The site on this target, a DUF1844 domain-containing protein from Deltaproteobacteria, posed a mixed chemical problem. Its helices presented greasy side chains right beside acidic and basic ones, and a neighbouring loop added a hydrophobic residue flanked by glutamates. A binder had to cover the nonpolar surface without burying charges that had no partner.

The target sequence: MDQKSETNSINFETFVLSLATATFVALGEIENPVSKKKESNLEAAKQNIDILELLVQKTKSNLSEREDKLIQDVLYETRLRYVEKQKQ

The starting antibody Fv: VH: QVQLQQPGAELVRPGASVKLSCKASGYKFLFSSINWFKQRPDQGLEWIGRIYVINLVVHYNQKFKDKAILTVDRSSSTAYMQLSSLTSEDSAVYYCTRPKNGLTSSEGIGYWGQGTSVTVSS VL: DVVMTQTPLSLPVSLGDQASISCRSSQTLLDSNGNNYLHWYLQKPGQSPKLLIYKASNRASGVPDRFSGSGSGTDFTLKISRVEAEDLGVYFCSQTATSVITFGGGTKLEIK

In silico complex, binder last:
């Protein structure tokens, strides 16, 4: 995958990456694209993590190794950062 | 063992361009950002910009917006900075770095490459 | 851009002495949650900077407890309780309260 048009097409990997990005925005880790500021919304972050968990359940036994590794890595990372944000 | 591997030196001519590499290892590159810094003798450290690996969004220091281009190659876990229209003012050590928490600089910069010394000389 | 002013520029010490380095910012680094986005680094000769203190007072992993940071808002201090030879080098403060990261000009810690 070397062109923007191909990385912009929807598939499981690009969908998961979009949810991950939205979660990092909600955690205040990445600048909000509208406000141009880092803002925290832990309720939205949790909702996105719950969506990722639902995807794991609904796609069980239907993911390639690469797809499964991606969503598991995203879940682990977003859960970790969510817990860390709750402690502040 | 987070590592950011940079070439040690580059000698370039005025007016040319150079593309500096930064090979990351020992952590999940996808969930990180790479920040680049310039250090000249007696002028301290300057932040050039940052690139987020997950979505390729780049934030530039306005001072470097027309000088530097930040990119990544996710498949090789390598970040790049291209410097253009080189002058003697661009002679410096350039560091690629990763934030302490991986993604944001809220807890500072935890991991620094060894730096690439760029010398612009006729 | 947030201007970071360090004093002194050079700090000669004897081994075992206490050292104190000041950093002042041109605007507050304190957010509404009580976080001060001020960090301290040590750069030894020929090496890359190394993070010592983050968010004003937290020691990074592996940093000895003789290093301590304090301050809030615009005025910050790094203290070394008993200077050792491995502590010699240039100390930088840095702020990440704004999108553009900025650094102080450095303080050289050196033996008398």
């Amino acid at each position: 995958m070397d062109q923007k048009s191909e990385t912009n097409s929807i598939n499981f990997e690009t969908f998961v990456l979009s949810l991950a990005t939205a979660t990092f925005v909600a955690l205040g880790e990445i600048e909000n694209p509208v406000s141009k500021k880092k803002e925290s919304n832990l309720e939205a972050a949790k909702q996105n993590i719950d969506i990722l968990e639902l995807l794991v359940q609904k796609t069980k036994s239907n993911l390639s190794e690469r797809e499964d590794k991606l969503i598991q890595d995203v879940l682990y990372e977003t859960r970790l950062r969510y817990v860390e944000k709750q402690k502040q | 063992q987070v590592q950011l591997q940079q070439p040690g030196a580059e000698l370039v001519r005025p007016g040319a361009s150079v593309k500096l590499s930064c090979k990351a290892s020992g952590y999940k590159f996808l969930f990180s950002s790479i920040n680049w810094f310039k250090q000249r003798p007696d002028q301290g450290l300057e932040w050039i910009g940052r690139i987020y690996v997950i979505n390729l969004v780049v934030h530039y220091n306005q001072k470097f917006k027309d000088k530097a281009i930040l990119t990544v190659d996710r498949s090789s876990s390598t970040a790049y900075m291209q410097l253009s229209s080189l002058t003697s003012e661009d002679s410096a050590v350039y560091y690629c770095t990763r934030p302490k928490n991986g993604l944001t600089s809220s807890e500072g910069i935890g991991y620094w490459g060894q730096g690439t010394s760029v010398t612009v000389s006729s | 851009d947030v201007v970071m002013t360090q004093t002194p520029l050079s700090l000669p010490v004897s081994l075992g002495d206490q050292a104190s380095i000041s950093c002042r910012s041109s605007q507050t680094l304190l957010d509404s949650n009580g976080n001060n986005y001020l960090h301290w680094y040590l750069q030894k000769p020929g090496q890359s900077p190394k993070l010592l203190i983050y968010k004003a007072s937290n020691r990074a992993s592996g940093v000895p407890d003789r290093f301590s940071g304090s301050g809030s808002g615009t005025d910050f201090t790094l203290k070394i309780s008993r200077v050792e030879a491995e502590d010699l080098g240039v100390y930088f403060c840095s702020q990440t309260a704004t999108s553009v990261i900025t650094f102080g000009g450095g303080t050289k810690l050196e033996i008398k």

Residues are numbered sequentially along each chain, not by an antibody convention. Every structure and outcome here was computed, so statements about binding describe the quality of a modelled interface, with no experiment behind them.

Round 1 made the heavy-chain swap I54M in CDR-H2, where the isoleucine had rested against the target's Leu17, Ala20 and Phe24. Predicted affinity fell, and the start remained the running best. The model could not place the variant reliably. Methionine is also hydrophobic, but it is longer and more flexible, and this patch may have needed isoleucine's compact, branched shape.

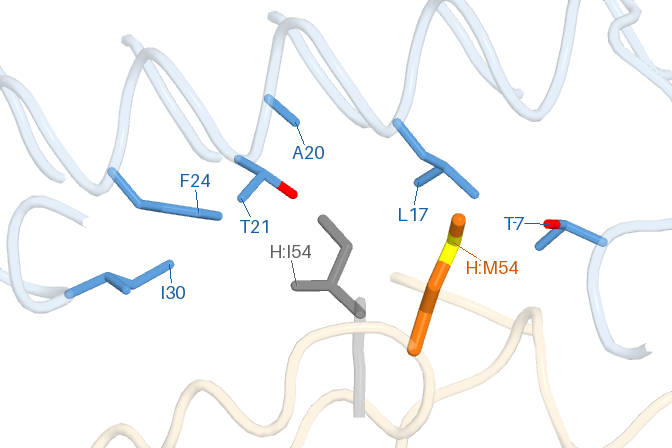
Heavy-chain I54M near the target's Leu17, Ala20 and Phe24, with the old side chain gray, the new one orange and target residues blue. These views use one predicted model apiece and draw its polar contacts as dashes; only those that persist from model to model count as bonds in the text.

Round 2 combined heavy-chain N55T and L103I. Asn55, in CDR-H2, had touched the target's Thr21, while Leu103, in CDR-H3, had sat among the target's Phe24, Glu29, Ile30 and Arg81. By the model, the pair was less likely to bind, and it was dropped. No dependable pose emerged. Both swaps put a branch next to the backbone, but this round could not separate their effects.

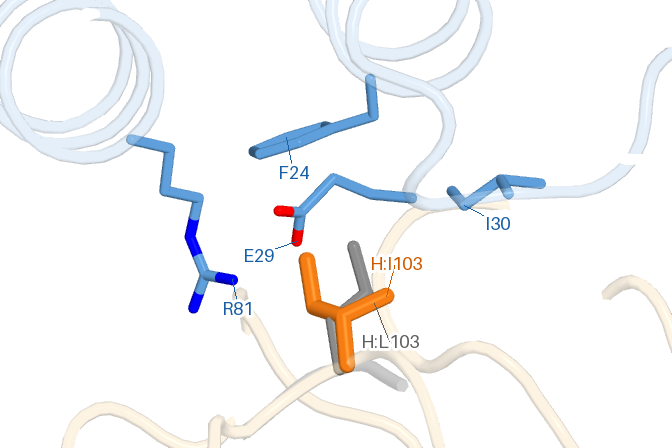
Heavy-chain L103I with the target's Phe24, Glu29, Ile30 and Arg81.

In round 3, light-chain N35T replaced a CDR-L1 asparagine that had no consistent contact with the target. Predicted affinity hardly moved, and the running best stayed. The threonine found no lasting partner either, as one would expect for a position outside the interface.

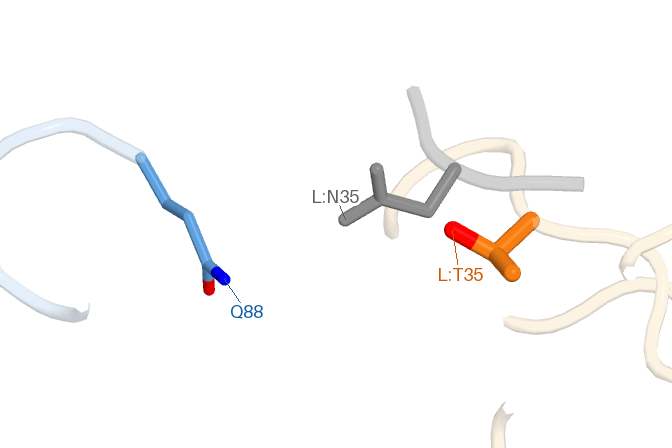
Light-chain N35T shown with the target's Gln88.

Heavy-chain K28Y, in round 4, changed the CDR-H1 lysine that formed a salt bridge with the target's Asp73. It lowered predicted affinity and was set aside. The variant's position on the target was uncertain, but tyrosine has no positive charge to offer an aspartate, so losing the ion pair was a plausible cause.

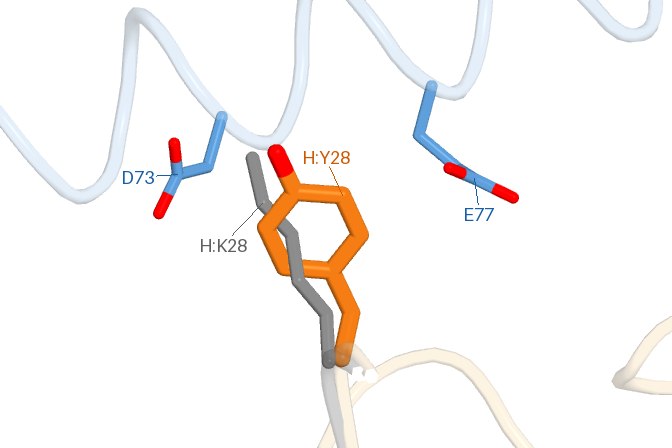
Heavy-chain K28Y overlaid on the earlier design's pose, beside the target's Asp73 and Glu77.

Round 5 brought in phenylalanines through heavy-chain L30F and T104F. Leu30, in CDR-H1, had leaned on the target's Leu17, and Thr104, in CDR-H3, on the target's Glu29. The model judged this variant less likely to bind, so neither swap was kept. It had no well-defined docking position. Either ring could have been too bulky for the space it inherited.

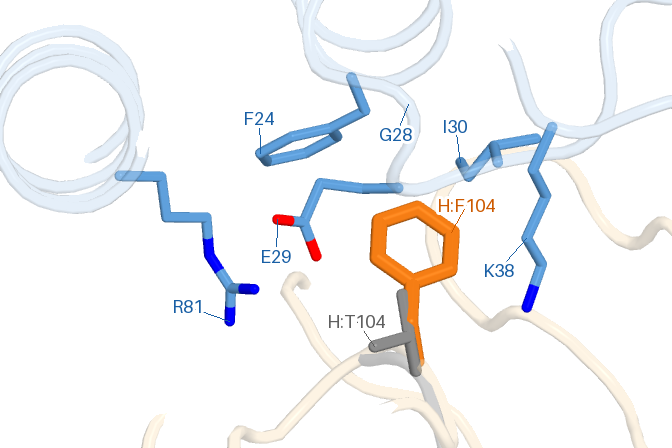
Heavy-chain T104F overlaid on the earlier design's pose, with target residues including Glu29, Ile30 and Lys38.

Round 6 paired heavy-chain K28T with N55Q, altering the lysine that bridged to the target's Asp73 and the asparagine beside the target's Thr21. Predicted affinity dropped, and the start held. There was no trustworthy complex to inspect. The missing lysine charge would fit round 4, although the longer amide at heavy-chain position 55 could equally have contributed.

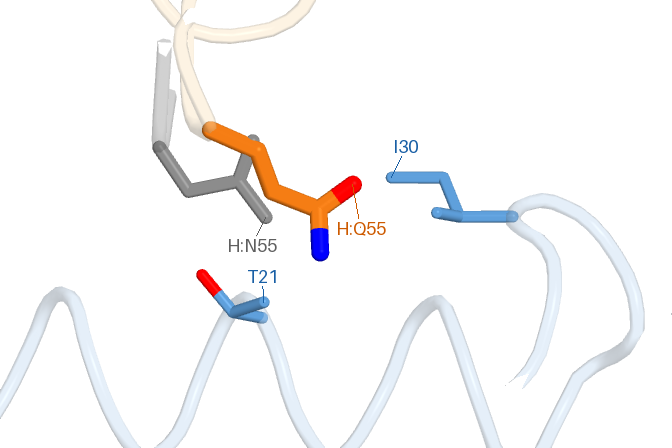
Heavy-chain N55Q with the target's Thr21 and Ile30.

With I54P, round 7 returned to the heavy-chain isoleucine covering the target's Leu17, Ala20 and Phe24. The result was less likely to bind, by the model, and was discarded. Its placement was unresolved. Proline has less reach and constrains the backbone; taken with methionine, it suggested that nonpolar character alone was not enough here.

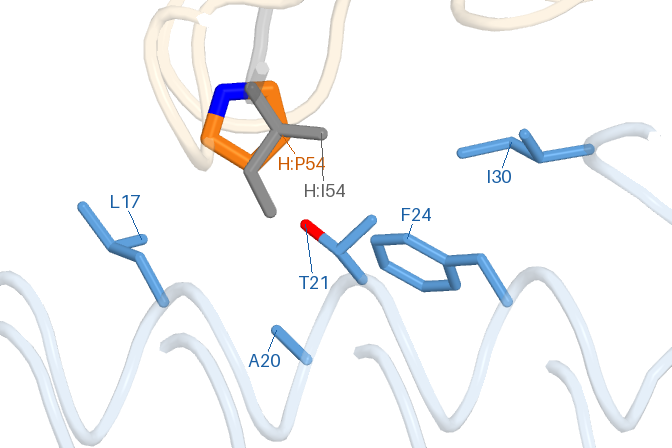
Heavy-chain I54P facing the target's Leu17, Ala20 and Phe24.

Round 8 tried heavy-chain L30W alone, at the leucine touching the target's Leu17. Predicted affinity went down, leaving the running best unchanged. The model did not settle on a binding mode. A large indole probably could not fit where leucine had, which would also be consistent with the phenylalanine tried there in round 5.

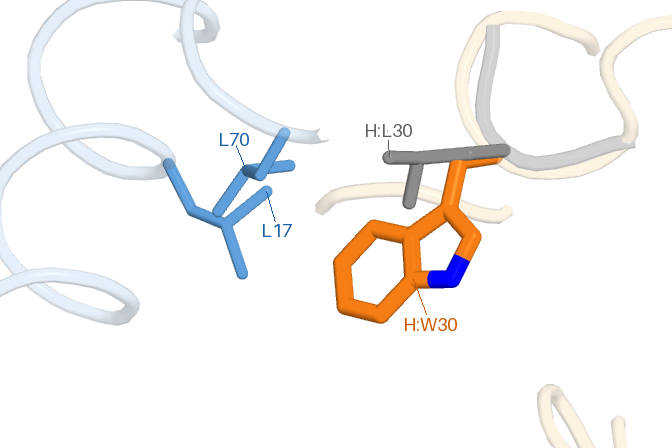
Heavy-chain L30W overlaid on the earlier design's pose, near the target's Leu17 and Leu70.

In round 9 came heavy-chain F31I, in CDR-H1, where the ring had spanned the target's Phe24, Asp73, Val74 and Glu77. Binding became less likely in the model, and the phenylalanine stayed. No reliable pose was found. A shorter aliphatic side chain presumably could not cover the same stretch of helical surface.

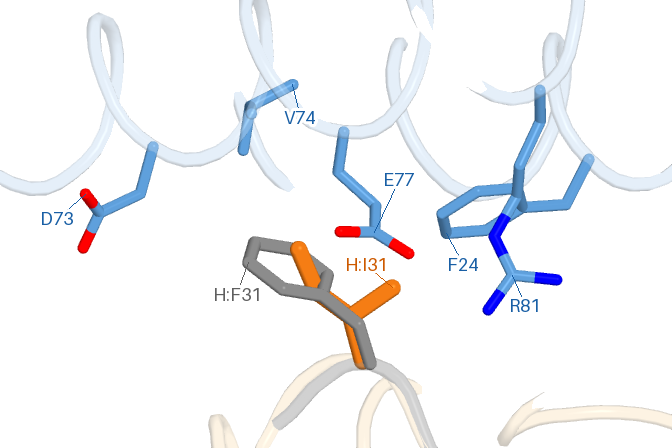
Heavy-chain F31I overlaid on the earlier design's pose, with the target's Phe24, Asp73, Val74 and Glu77.

Round 10 introduced serines with heavy-chain Y52S and T104S. Tyr52, in CDR-H2, had lain against the target's Ile30, and Thr104 against the target's Glu29. Predicted affinity rose sharply, and this design became the running best. Ser52 only grazed Ile30, while Ser104 kept the contact with Glu29. Elsewhere, heavy-chain Arg50 gained a salt bridge to the target's Glu31, and heavy-chain Asn101 a hydrogen bond to Glu29. Trimming side chains may have let the antibody settle better against the acidic loop, though neither swap could be credited alone.

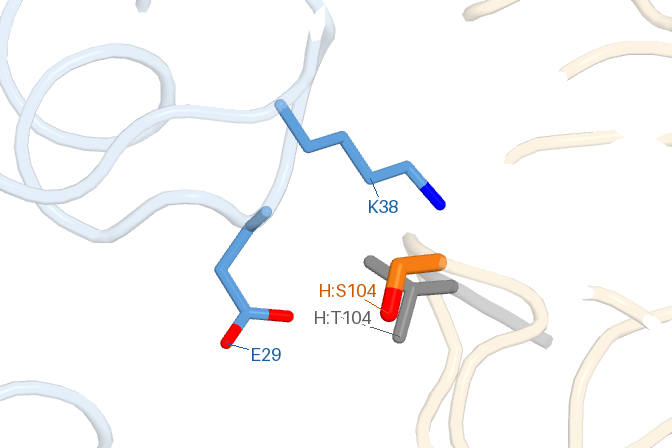
Heavy-chain T104S with the target's Glu29 and Lys38.

Round 11 built on that design with heavy-chain H59R, at a CDR-H2 histidine that rested on the target's Glu31. The variant was more likely to bind, by the model, and took over as the running best. Arg59 formed a salt bridge with Glu31. Arginine is long and dependably positive, whereas histidine is mostly neutral, which probably made it the better neighbour for a carboxylate.

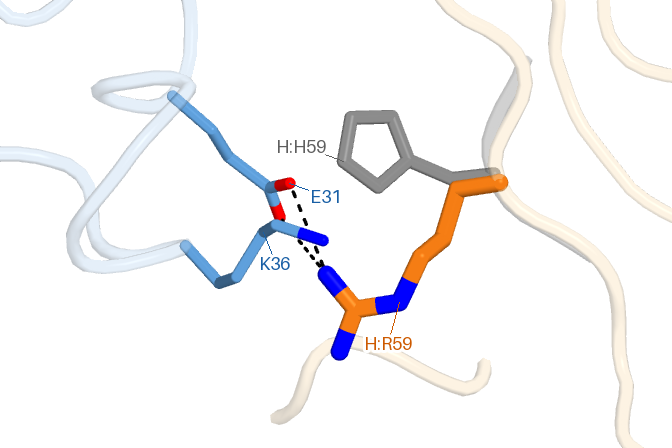
Heavy-chain H59R with the target's Glu31 and Lys36.

Heavy-chain F31L followed in round 12, replacing the ring that contacted the target's Phe24, Asp73, Val74 and Glu77. Predicted affinity fell steeply, and the swap was rejected. Leucine kept the other contacts but no longer reached Phe24. Heavy-chain Lys28 also shifted, leaving the vicinity of the target's Lys69 and trading its salt bridge with Asp73 for one with Glu77. Together with the isoleucine result, this pointed to a need for an aromatic ring that could reach Phe24.

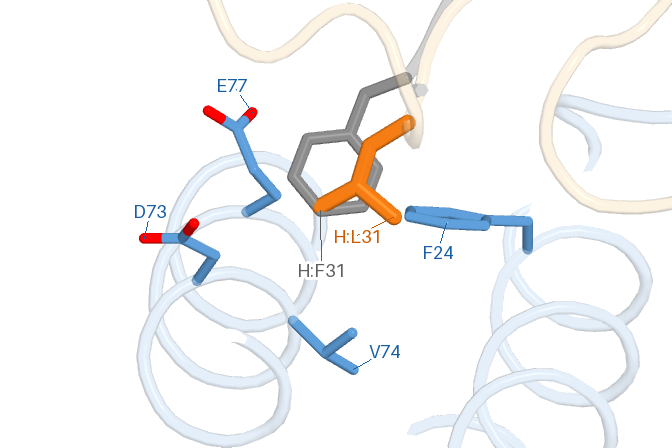
Heavy-chain F31L with the target's Phe24, Asp73, Val74 and Glu77.

Round 13 applied heavy-chain S52Y, restoring the original residue where serine had only brushed the target's Ile30. Predicted affinity rose, making this the running best. The tyrosine lay against Ile30 and hydrogen-bonded to the backbone of the target's Glu31, apparently making use of both its ring and its hydroxyl. That suggested T104S had driven the gain in round 10, although the comparison was indirect because heavy-chain Arg59 was now present.

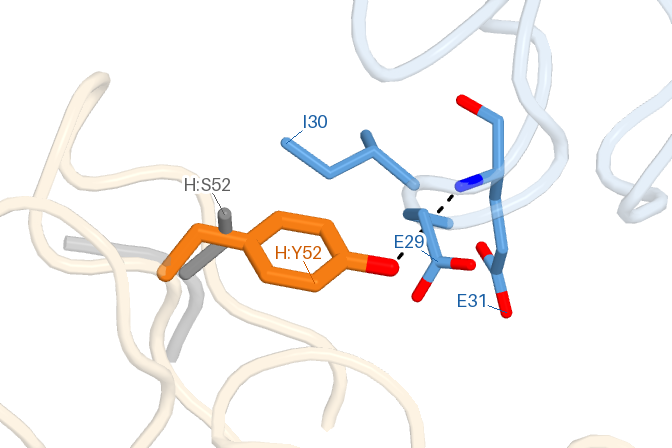
Heavy-chain S52Y beside the target's Glu29, Ile30 and Glu31.

Round 14 joined heavy-chain L103I and S105D in CDR-H3. Leu103 had nestled among the target's Phe24, Glu29, Ile30 and Arg81, and Ser105 had made only glancing contact with the target's Lys38. The model found the pair less likely to bind, and it was not kept. Ile103 retained leucine's neighbours, and Asp105 formed a salt bridge with Lys38. However, that lysine now lay close to the like charge of heavy-chain Arg50. Heavy-chain Arg59 lost its bridge to the target's Glu31, and heavy-chain Tyr52 moved its hydrogen bond from that residue's backbone to its side chain. The new ion pair may have cost more in the surrounding charge network than it returned.

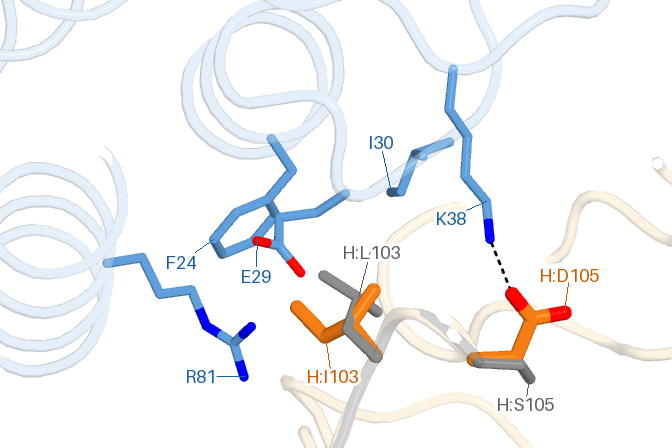
Heavy-chain L103I and S105D with the target's Phe24, Glu29, Ile30, Lys38 and Arg81.

In round 15, heavy-chain L56I altered a CDR-H2 leucine with no persistent target contact. Predicted affinity stayed about level, so the running best stood. Isoleucine also remained unengaged, which probably explained why the exchange mattered so little.

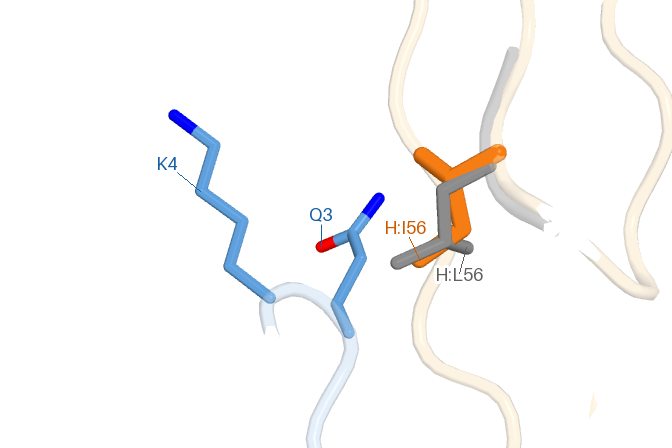
Heavy-chain L56I shown with the target's Gln3 and Lys4.

Round 16 tested heavy-chain Y52R, at the tyrosine that touched the target's Ile30 and bonded to the backbone of its Glu31. Predicted affinity declined, and tyrosine was retained. Arginine still touched Ile30 and made a salt bridge with Glu31, but heavy-chain Ile54 lost the target's Ala20, Leu103 lost Ile30, and Ser104 lost Glu29. With heavy-chain Arg50 and Arg59 already serving Glu31, another cation seemingly added too little to offset the looser packing.

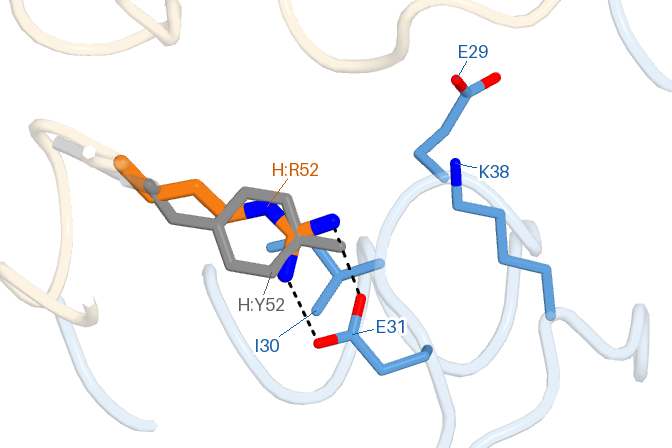
Heavy-chain Y52R with the target's Glu29, Ile30, Glu31 and Lys38.

Round 17 made heavy-chain S105Y, at the serine that skimmed the target's Lys38. By the model, binding was about as likely as before, and the swap was not adopted. Tyr105 lay against the target's Glu31 and Lys38 and hydrogen-bonded to Glu31, while heavy-chain Ser106 gained a hydrogen bond to Lys38. Heavy-chain Tyr52 switched from the backbone of Glu31 to its side chain, and the salt bridge from heavy-chain Arg59 disappeared. The gains and losses appeared to cancel.

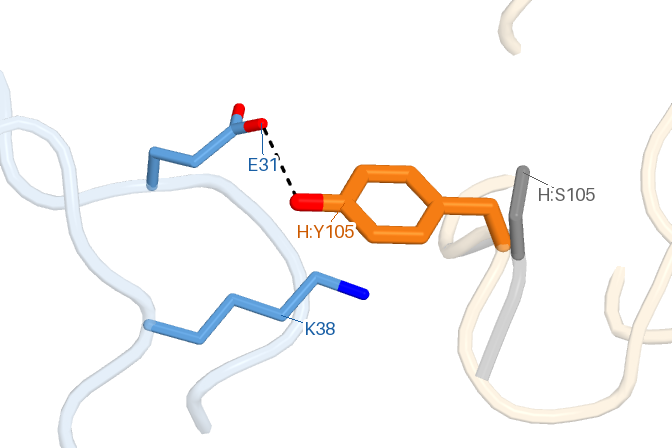
Heavy-chain S105Y with the target's Glu31 and Lys38.

Round 18 took heavy-chain L103I by itself, at the leucine surrounded by the target's Phe24, Glu29, Ile30 and Arg81. Predicted affinity was essentially unchanged, and the running best stayed. Isoleucine kept the same neighbours. Heavy-chain Tyr52 again moved to the side chain of the target's Glu31, and heavy-chain Arg59 again lost its bridge, so that rearrangement alone did not seem costly. This implicated S105D in round 14 and, less securely because the background differed, N55T in round 2.

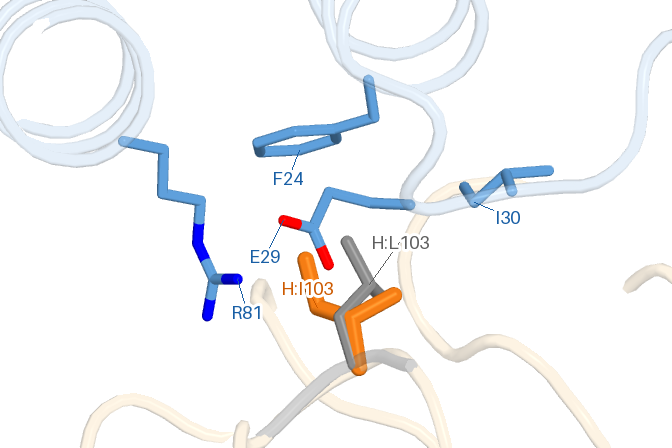
Heavy-chain L103I among the target's Phe24, Glu29, Ile30 and Arg81.

The best design overall was the one from round 13, which differed from the start only by heavy-chain H59R and T104S. It was far more likely to bind, by the model, and its interface was predicted with confidence. In that complex, heavy-chain Ser104 also hydrogen-bonded to the target's Lys38.

Its sequence: VH: QVQLQQPGAELVRPGASVKLSCKASGYKFLFSSINWFKQRPDQGLEWIGRIYVINLVVRYNQKFKDKAILTVDRSSSTAYMQLSSLTSEDSAVYYCTRPKNGLSSSEGIGYWGQGTSVTVSS VL: DVVMTQTPLSLPVSLGDQASISCRSSQTLLDSNGNNYLHWYLQKPGQSPKLLIYKASNRASGVPDRFSGSGSGTDFTLKISRVEAEDLGVYFCSQTATSVITFGGGTKLEIK

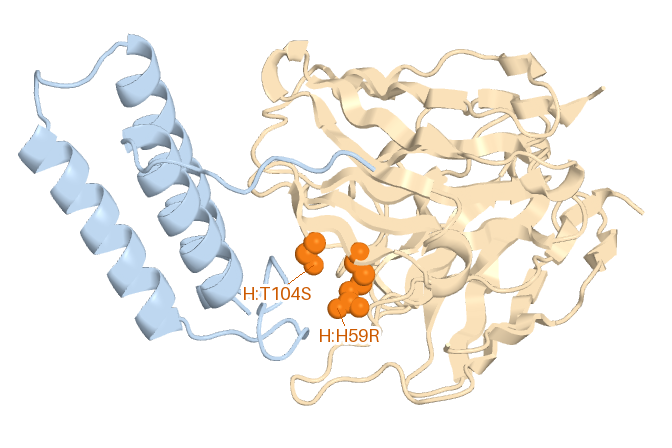
The whole final complex, with the target pale blue, the binder pale orange and the side chains that differ from the start as orange spheres.

For this target, the predictions favored a heavy-chain interface with closely fitted hydrophobic residues around the target's Phe24. They favored an aromatic Phe31 reaching that ring, a branched Ile54 over the target's Leu17 and Ala20, and a modest Leu30 against Leu17, with either leucine or isoleucine at heavy-chain position 103. At the polar margin, they favored a positive heavy-chain Lys28 for the target's Asp73 and, tentatively, Asn55 beside the target's Thr21.

Along the target's acidic loop, the preferred heavy-chain set was Arg50 and Arg59 facing Glu31, Tyr52 covering Ile30 while offering a hydrogen bond, and Asn101 and a small Ser104 near Glu29. The predictions argued against aromatic bulk at heavy-chain position 30, aliphatic replacements at 31, methionine or proline at 54, arginine at 52 and probably aspartate at 105. An added salt bridge did not by itself ensure higher predicted affinity, and it was disfavored where it came with lost packing or like charges drawn together.